Q: The target is a TIGR03618 family F420-dependent PPOX class oxidoreductase from a Chloroflexota bacterium, and the binder is a nanobody.

Target sequence: MQTDLRPEDLADLLEQPLIGVLATRRADDTILLSPVWWEWRDGGFNVWAEAEDNGKVRHIRRDSRVSFVMANQDWPYKGLEIRADATVSTTDFYGVLRRTADRFLGTEEAEAMVASHAEGVVIRIQPGHVRGWSYEDEV

Starting nanobody: EVQLVESGGGLVQAGGSLRLFCAASGFTLSKYLIAWLRQAPGKRREWVALINRKGKTVYADSVKDRFTISRDNAKNTVSLQMNSLKPEDTAIYFCARFSEGGYSLWGQGTQVTVSS

Predicted complex (target, then binder):
């Protein structure tokens, strides 16, 4: 098993339609785990989110520390964990939603998701502390 | 105990109509985007229609102008009115709740069979 891999070493993992798990902190310091769509773009991760009534967005606005992980399920196994401070903005919301929805659902349904969202936010995660691994050297 | 339950499926002749219902329990349906999807034998599941939290509706091209999705907040249900049915509409129809990680809850489905 290779360890200490960075996102740049895991390009094939980052192009797969994988569910990521985003960890945010509640006010009582317990952790909320959210399965999310994501993309790797411009040296970081984008996660689309609803703008209103959204626990993970409220948590990040109060305490920006997040953990984020994804892993494939096909041999050879690979994964990536990020610990970072996330930011929330509206920058490129429709682009992030369209691209992630297209990866998971296909083009027609992605356009339907874009058409159904009058607003939203993007959670931006620039890599801070990174932990990547791969079993590819055991193939 | 959170669930979605579909009903209203059955056998109908081509050109006929059916109305499907999706009842939610354990959560408020209007707080989520709800979609109808369908799966014909030997085919991949495909999206049919959705209704968002604000009541906006969107339809797949294959059903546009024939199907109508609507929500009844008082009954905590979503329905799909299907008109001008064709044999190619034959499928198991599912309702599903959508979230930021995809579809988070599925019903068990209801069979619709359209005979020629």
């Amino acid at each position: 098993m290779q360890t200490d891999l960075r996102p740049e070493d895991l390009a094939d993992l980052l192009e797969q339609p994988l569910i990521g798990v985003l960890a945010t902190r509640r006010a009582d310091d317990t952790i909320l785990l959210s399965p999310v769509w994501w993309e790797w773009r411009d040296g970081g991760f984008n996660v689309w989110a609803e703008a209103e009534d959204n626990g993970k967005v409220r948590h990040i606005r109060r305490d920006s520390r997040v953990s984020f992980v994804m892993a494939n399920q096909d041999w050879p196994y690979k994964g990536l964990e990020i610990r970072a401070d996330a930011t929330v903005s509206t920058t490129d919301f429709y682009g992030v939603l369209r691209r992630t929805a297209d990866r998971f659902l296909g083009t027609e349904e992605a356009e339907a998701m874009v058409a159904s969202h009058a607003e939203g936010v993007v959670i931006r995660i620039q890599p801070g502390h990174v932990r990547g691994w791969s079993y590819e050297d055991e193939v | 105990e959170v669930q979605l339950v579909e009903s209203g499926g059955g056998l109908v002749q081509a050109g006929g109509s059916l109305r499907l219902f999706c009842a939610a329990s354990g959560f408020t349906l209007s707080k989520y985007l709800i979609a109808w999807l369908r799966q014909a034998p030997g085919k991949r599941r495909e999206w049919v229609a959705l209704i968002n939290r604000k009541g906006k509706t969107v339809y797949a091209d294959s059903v546009k102008d024939r199907f109508t999705i609507s929500r009844d907040n008082a009954k905590n249900t979503v329905s799909l009115q299907m008109n001008s049915l064709k044999p190619e509409d034959t499928a198991i129809y599912f309702c599903a709740r959508f979230s930021e990680g995809g579809y988070s809850l599925w019903g068990q489905g209801t069979q619709v069979t359209v005979s020629s």

How does this design sit on the target?

A: In the nanobody's CDR3 loop, Glu100 pairs backbones with target Trp37 and forms a salt bridge with target Lys56, while Phe98 rests against target Trp37, Trp48 and Met113. Binder Leu33, Trp47, Leu50, Val58 and Tyr103 cover the target's helical stretch from Leu105 to Ser116. In CDR2, Arg53 reaches an acidic target loop.

Numbering is sequential along each chain, without an antibody scheme. All structures and binding effects here are computed predictions, not experimental measurements.

Q: With that as the baseline, what does N52P+G102Q do?

A: Predicted affinity decreases sharply. In the baseline, Asn52 hydrogen-bonds to the backbone of target Ser116, and Gly102 grazes target Trp37. Proline cannot donate that bond and glutamine needs more room, but the mutant has no reliable placement, so either explanation is an inference.

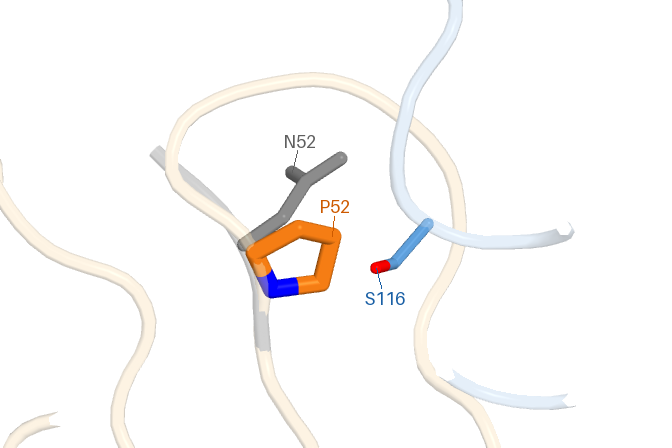
N52P is overlaid on the baseline pose near target Ser116, with the old side chain gray, the new one orange and target residues blue. The close-ups each come from a single predicted structure, whose polar contacts are dashed; the description keeps to bonds found in a majority of the models.

Q: What about L33F+K56M+F98Y?

A: There is a large decrease in predicted affinity. Binder Leu33 and Phe98 both lean on target Met113 beforehand, and the binder's own Lys56 brushes target Ala115. Larger side chains may crowd the Met113 patch, though the mutant's position is too uncertain to tell.

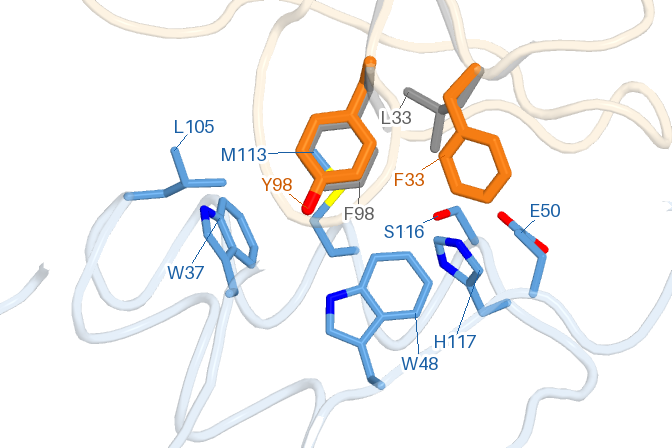
F98Y and L33F are overlaid on the baseline pose near target Trp37, Trp48 and Met113.

Q: How does E100M+G102M fare?

A: Predicted affinity decreases steeply, and no dependable pose emerges. Besides its salt bridge, binder Glu100 hydrogen-bonds to target Asn54 and the backbone of target Glu50. Uncharged methionine probably cannot sustain that polar network, although added bulk at binder position 102 could also contribute.

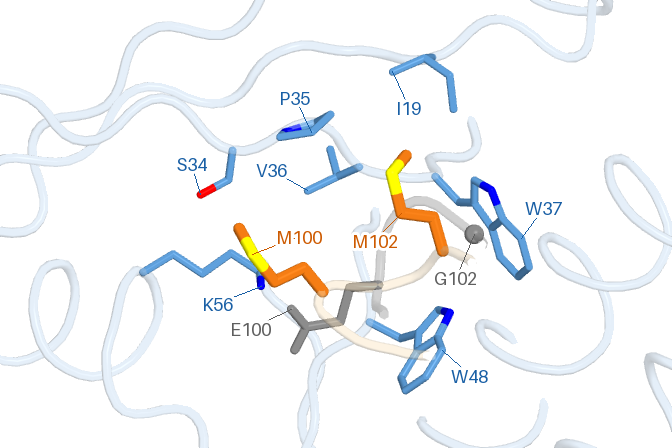
E100M and G102M appear with target Trp37, Trp48 and Lys56.

Q: And S99N+G101A?

A: Predicted affinity increases, making this mutant the baseline. Where Gly101 only skims the surface, Ala101 settles against target strand residues Pro35 and Val36, and its backbone hydrogen-bonds to target Trp37. Binder residue 99 hardly meets target Trp48 either way. The added methyl group is a plausible contributor, but the swaps are not separated.

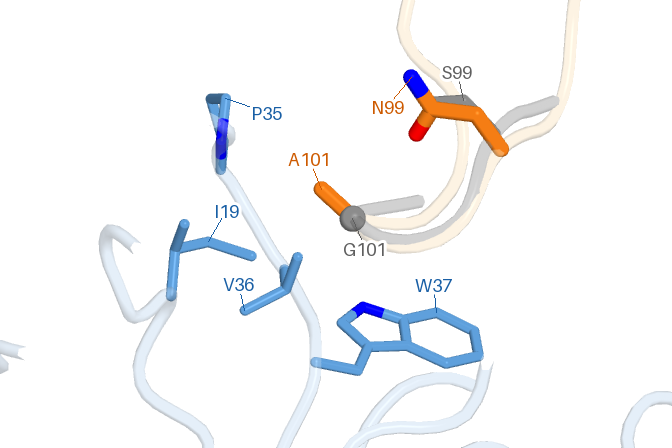
G101A and S99N appear with target Ile19, Pro35, Val36 and Trp37.

Q: What happens with E100S+A101L?

A: It greatly decreases predicted affinity, leaving the new contacts unresolved. Serine lacks the reach and charge that Glu100 offers target Lys56, and leucine may be too large where Ala101 meets target Pro35 and Val36.

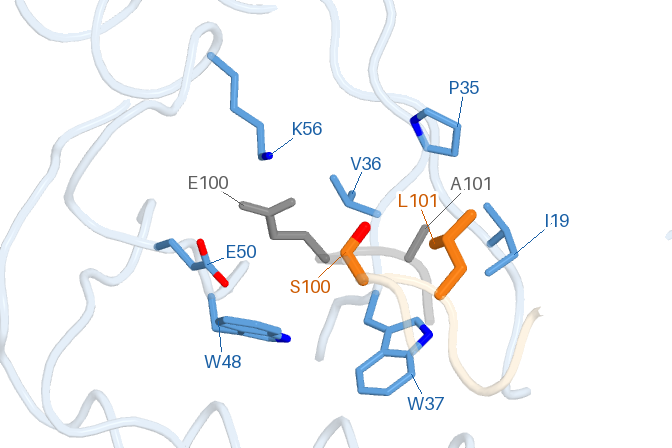
E100S and A101L are shown beside target Pro35, Val36, Trp37 and Lys56.

Q: What does R53Y+G102D give?

A: Predicted affinity decreases markedly. Arg53 forms salt bridges with target Glu50 and Asp53 and bonds to the backbone of target Glu52, whereas Tyr53 merely grazes Glu50. Asp102, like glycine, has little contact with target Trp37, and binder Glu100 loses its backbone pairing with that residue. Removing a positive charge and adding a negative one probably suits this acidic surface poorly.

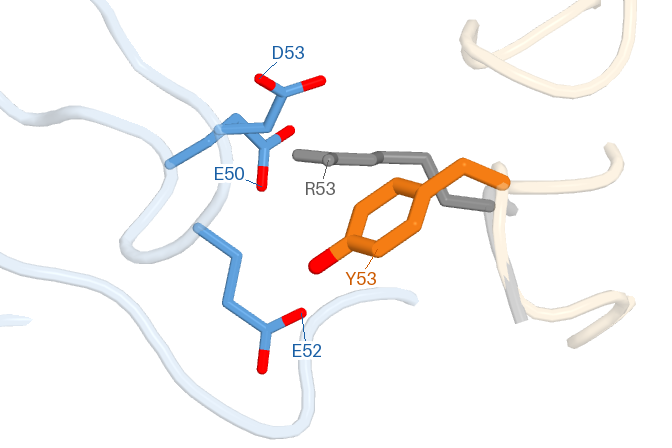
R53Y is shown with target Glu50, Glu52 and Asp53.

Q: How about L29I+V58I?

A: This pair increases predicted affinity and is carried forward. Val58 rests on target Ala112, and the larger isoleucine also reaches target Ala115 and Ser116. Binder Phe98 gains contact with target His117, and Glu100 with the side of target Lys56. Broader coverage of the helix may help. Binder residue 29 has no lasting target contact in either form, so any contribution is presumably indirect.

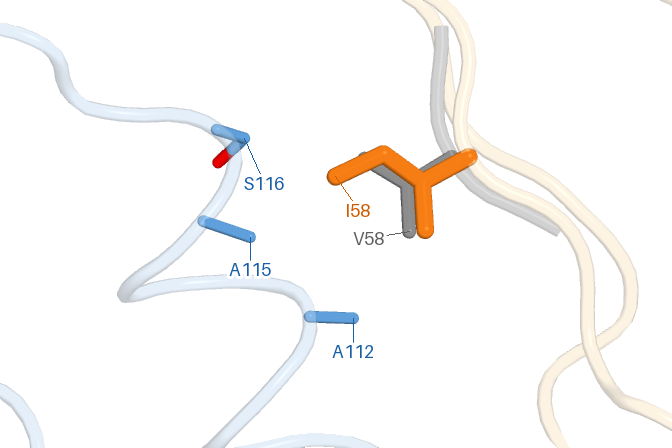
V58I appears beside target Ala112, Ala115 and Ser116.

Q: What comes of F98H+Y103F?

A: A large decrease in predicted affinity follows, with no trustworthy pose. Phe98 sits among target Trp37, Trp48, Met113 and His117, a mostly hydrophobic patch that may disfavor the more polar histidine. Phenylalanine at 103 lacks the hydroxyl likely responsible for Tyr103's hydrogen bond to target Glu109.

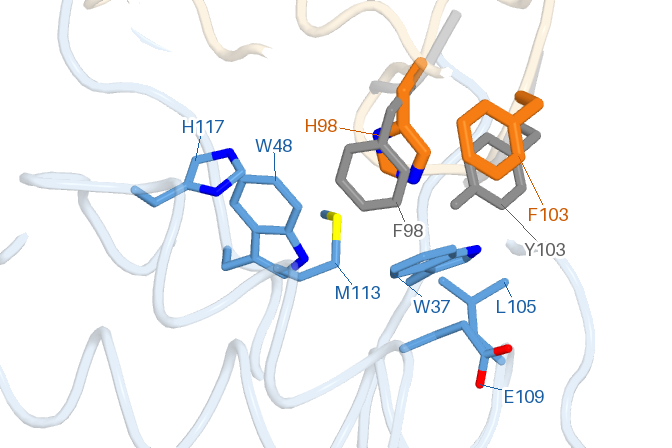
F98H and Y103F are drawn with target Trp37, Trp48, Glu109 and Met113.

Q: And A101G+S104Q?

A: Predicted affinity increases, and both swaps enter the baseline. Gly101 keeps the backbone bond to target Trp37 but gives up packing against target Pro35 and Val36. Gln104 lightly touches target Ile19 and Pro35, where Ser104 has no steady contact. These contacts do not clearly explain the gain.

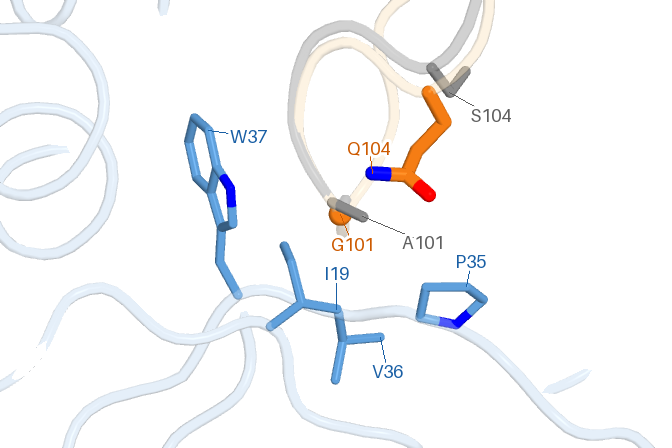
A101G and S104Q appear with target Ile19, Pro35, Val36 and Trp37.

Q: What is the effect of L33N+G101H?

A: Predicted affinity decreases strongly, and the mutant cannot be placed reliably. Asparagine puts a polar group where Leu33 meets target Met113, while histidine may not fit where Gly101's backbone bonds to target Trp37. Either could be responsible.

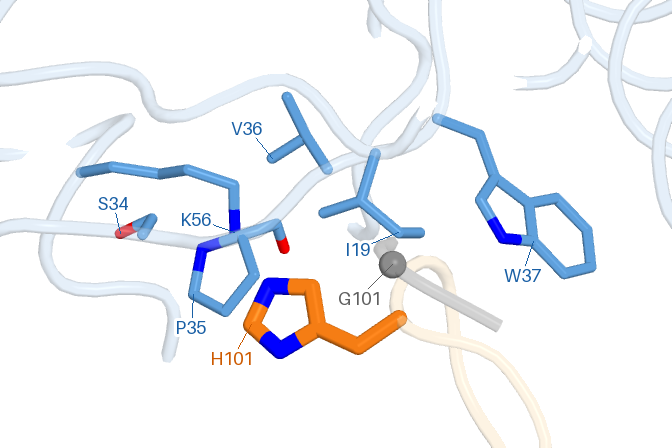
G101H is shown near target Pro35, Val36 and Trp37.

Q: How does R53M+G102N compare?

A: The decrease in predicted affinity is large, and the pose is uncertain. Methionine is long and flexible but cannot replace Arg53's salt bridges to target Glu50 and Asp53. Asparagine may also disturb the binder loop where Gly102 passes target Trp37.

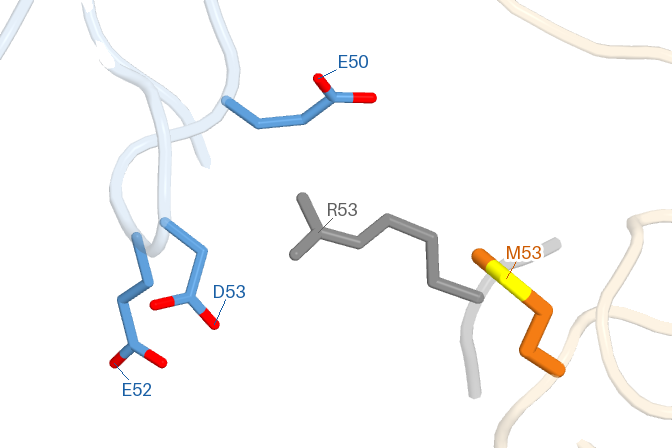
R53M is drawn beside target Glu50, Glu52 and Asp53.

Q: What about F98M+Y103S?

A: Predicted affinity decreases substantially. Met98 loses phenylalanine's packing against target Trp37 and Trp48 and only brushes target Leu105 and Met113. Ser103 grazes Trp37, giving up tyrosine's contacts with target Leu105, Glu109 and Met113. Binder Leu50 also loses Met113, suggesting that the rings help organize the central patch.

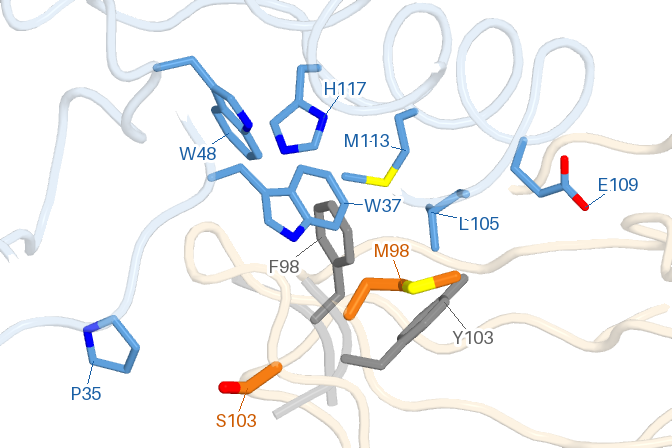
F98M and Y103S appear with target Trp37, Trp48, Leu105, Glu109 and Met113.

Q: And R53Y+G102Q?

A: This mutant sharply decreases predicted affinity and has no convincing pose. Tyrosine lacks the charge that Arg53 presents to target Glu50 and Asp53, and glutamine adds bulk near target Trp37. The cost could come from either swap or both.

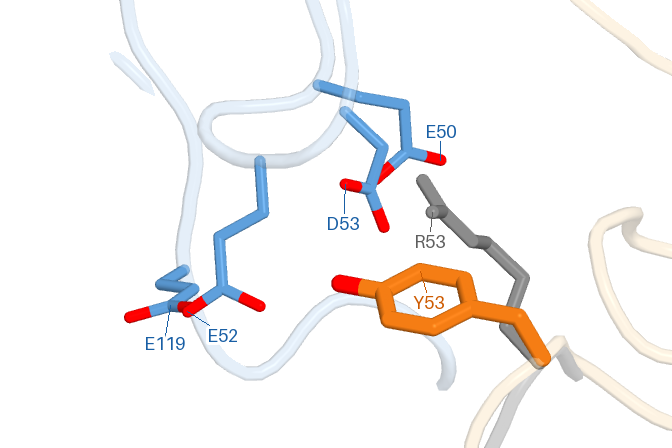
R53Y is overlaid on the baseline pose near target Glu50, Glu52, Asp53 and Glu119.

Q: What does N52G+I58V+G101A do?

A: Predicted affinity increases, giving a new baseline. Gly52 loses asparagine's bond to target Ser116, Val58 keeps isoleucine's helix contacts, and Ala101 regains target Pro35 and Val36. Nearby, binder Lys54 gains a salt bridge with target Glu52 and contact with target Ala118, while Arg53 nestles against target Glu50. Glycine may let CDR2 adjust to the acidic loop, but no swap is isolated.

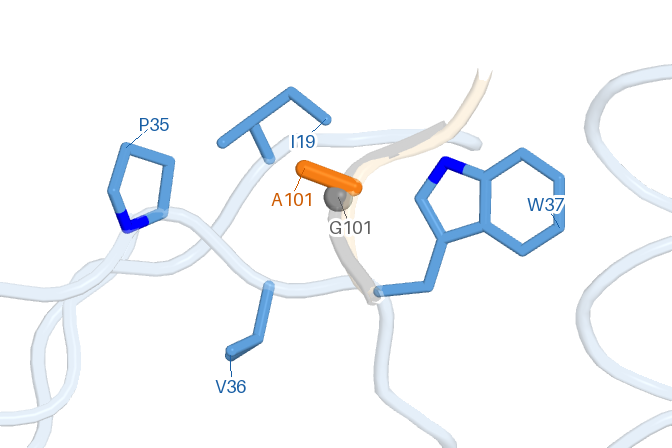
G101A is shown with target Ile19, Pro35, Val36 and Trp37.

Q: How does L50F+G102R+Y103F fare?

A: Predicted affinity decreases by a wide margin. Phe50 keeps target Ala112 and Met113 but loses Ser116. Phe103 retains only Met113, losing target Leu105 and the hydrogen bond to target Glu109, and Arg102 just reaches target Ile19. Binder Arg53 also loses its salt bridge to target Asp53. New bridges, from binder Lys31 to that aspartate and binder Lys54 to target Glu119, apparently do not compensate.

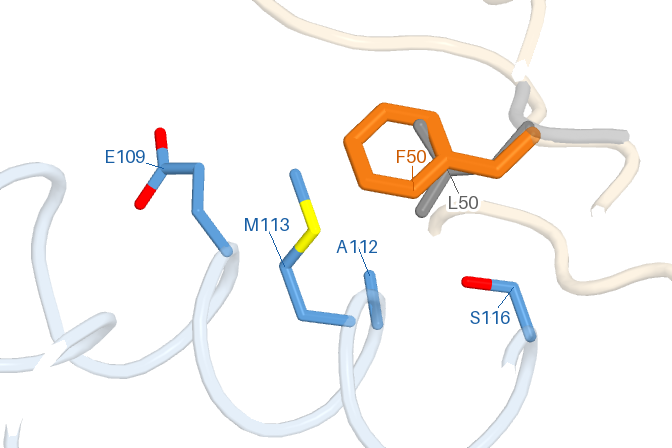
L50F appears with target Glu109, Ala112, Met113 and Ser116.

Q: Which design is best overall?

A: The one carrying L29I+N52G+S99N+G101A+S104Q, whose predicted affinity is far above the start's and whose interface is confidently modelled.

Final nanobody: EVQLVESGGGLVQAGGSLRLFCAASGFTISKYLIAWLRQAPGKRREWVALIGRKGKTVYADSVKDRFTISRDNAKNTVSLQMNSLKPEDTAIYFCARFNEAGYQLWGQGTQVTVSS

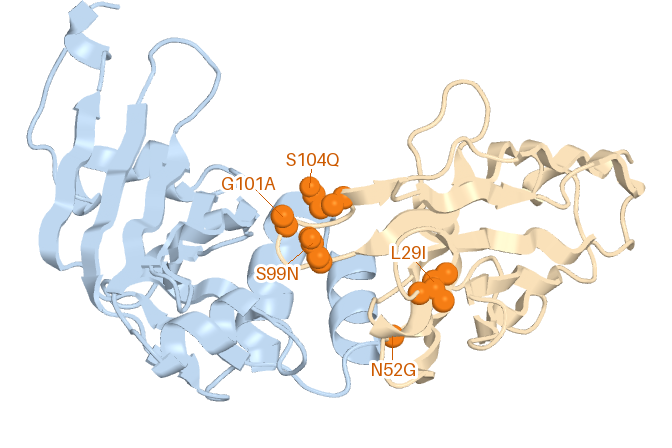
The whole final complex shows the target in pale blue and the binder in pale orange, with side chains that differ from the start as orange spheres.

Q: What does this target want from a binder?

A: The predictions favor a hydrophobic center: binder Phe98 against target Trp37 and Trp48, Leu33 and Leu50 on target Met113, and Tyr103 supplying a ring and a hydrogen bond to target Glu109. Binder Trp47 and valine or isoleucine at 58 cover the helix around target Ala112. Around that center they favor complementary charges, with binder Glu100 facing target Lys56, and binder Arg53 and Lys54 facing target Glu50, Glu52 and Asp53.

They also favor small binder residues beside target Trp37: alanine or glycine at 101, and glycine at 102. They argue against bulk there, losing the charge at 53 or 100, and altering the aromatics at 98 and 103. Since every mutant combines swaps, these preferences for individual positions remain inferences.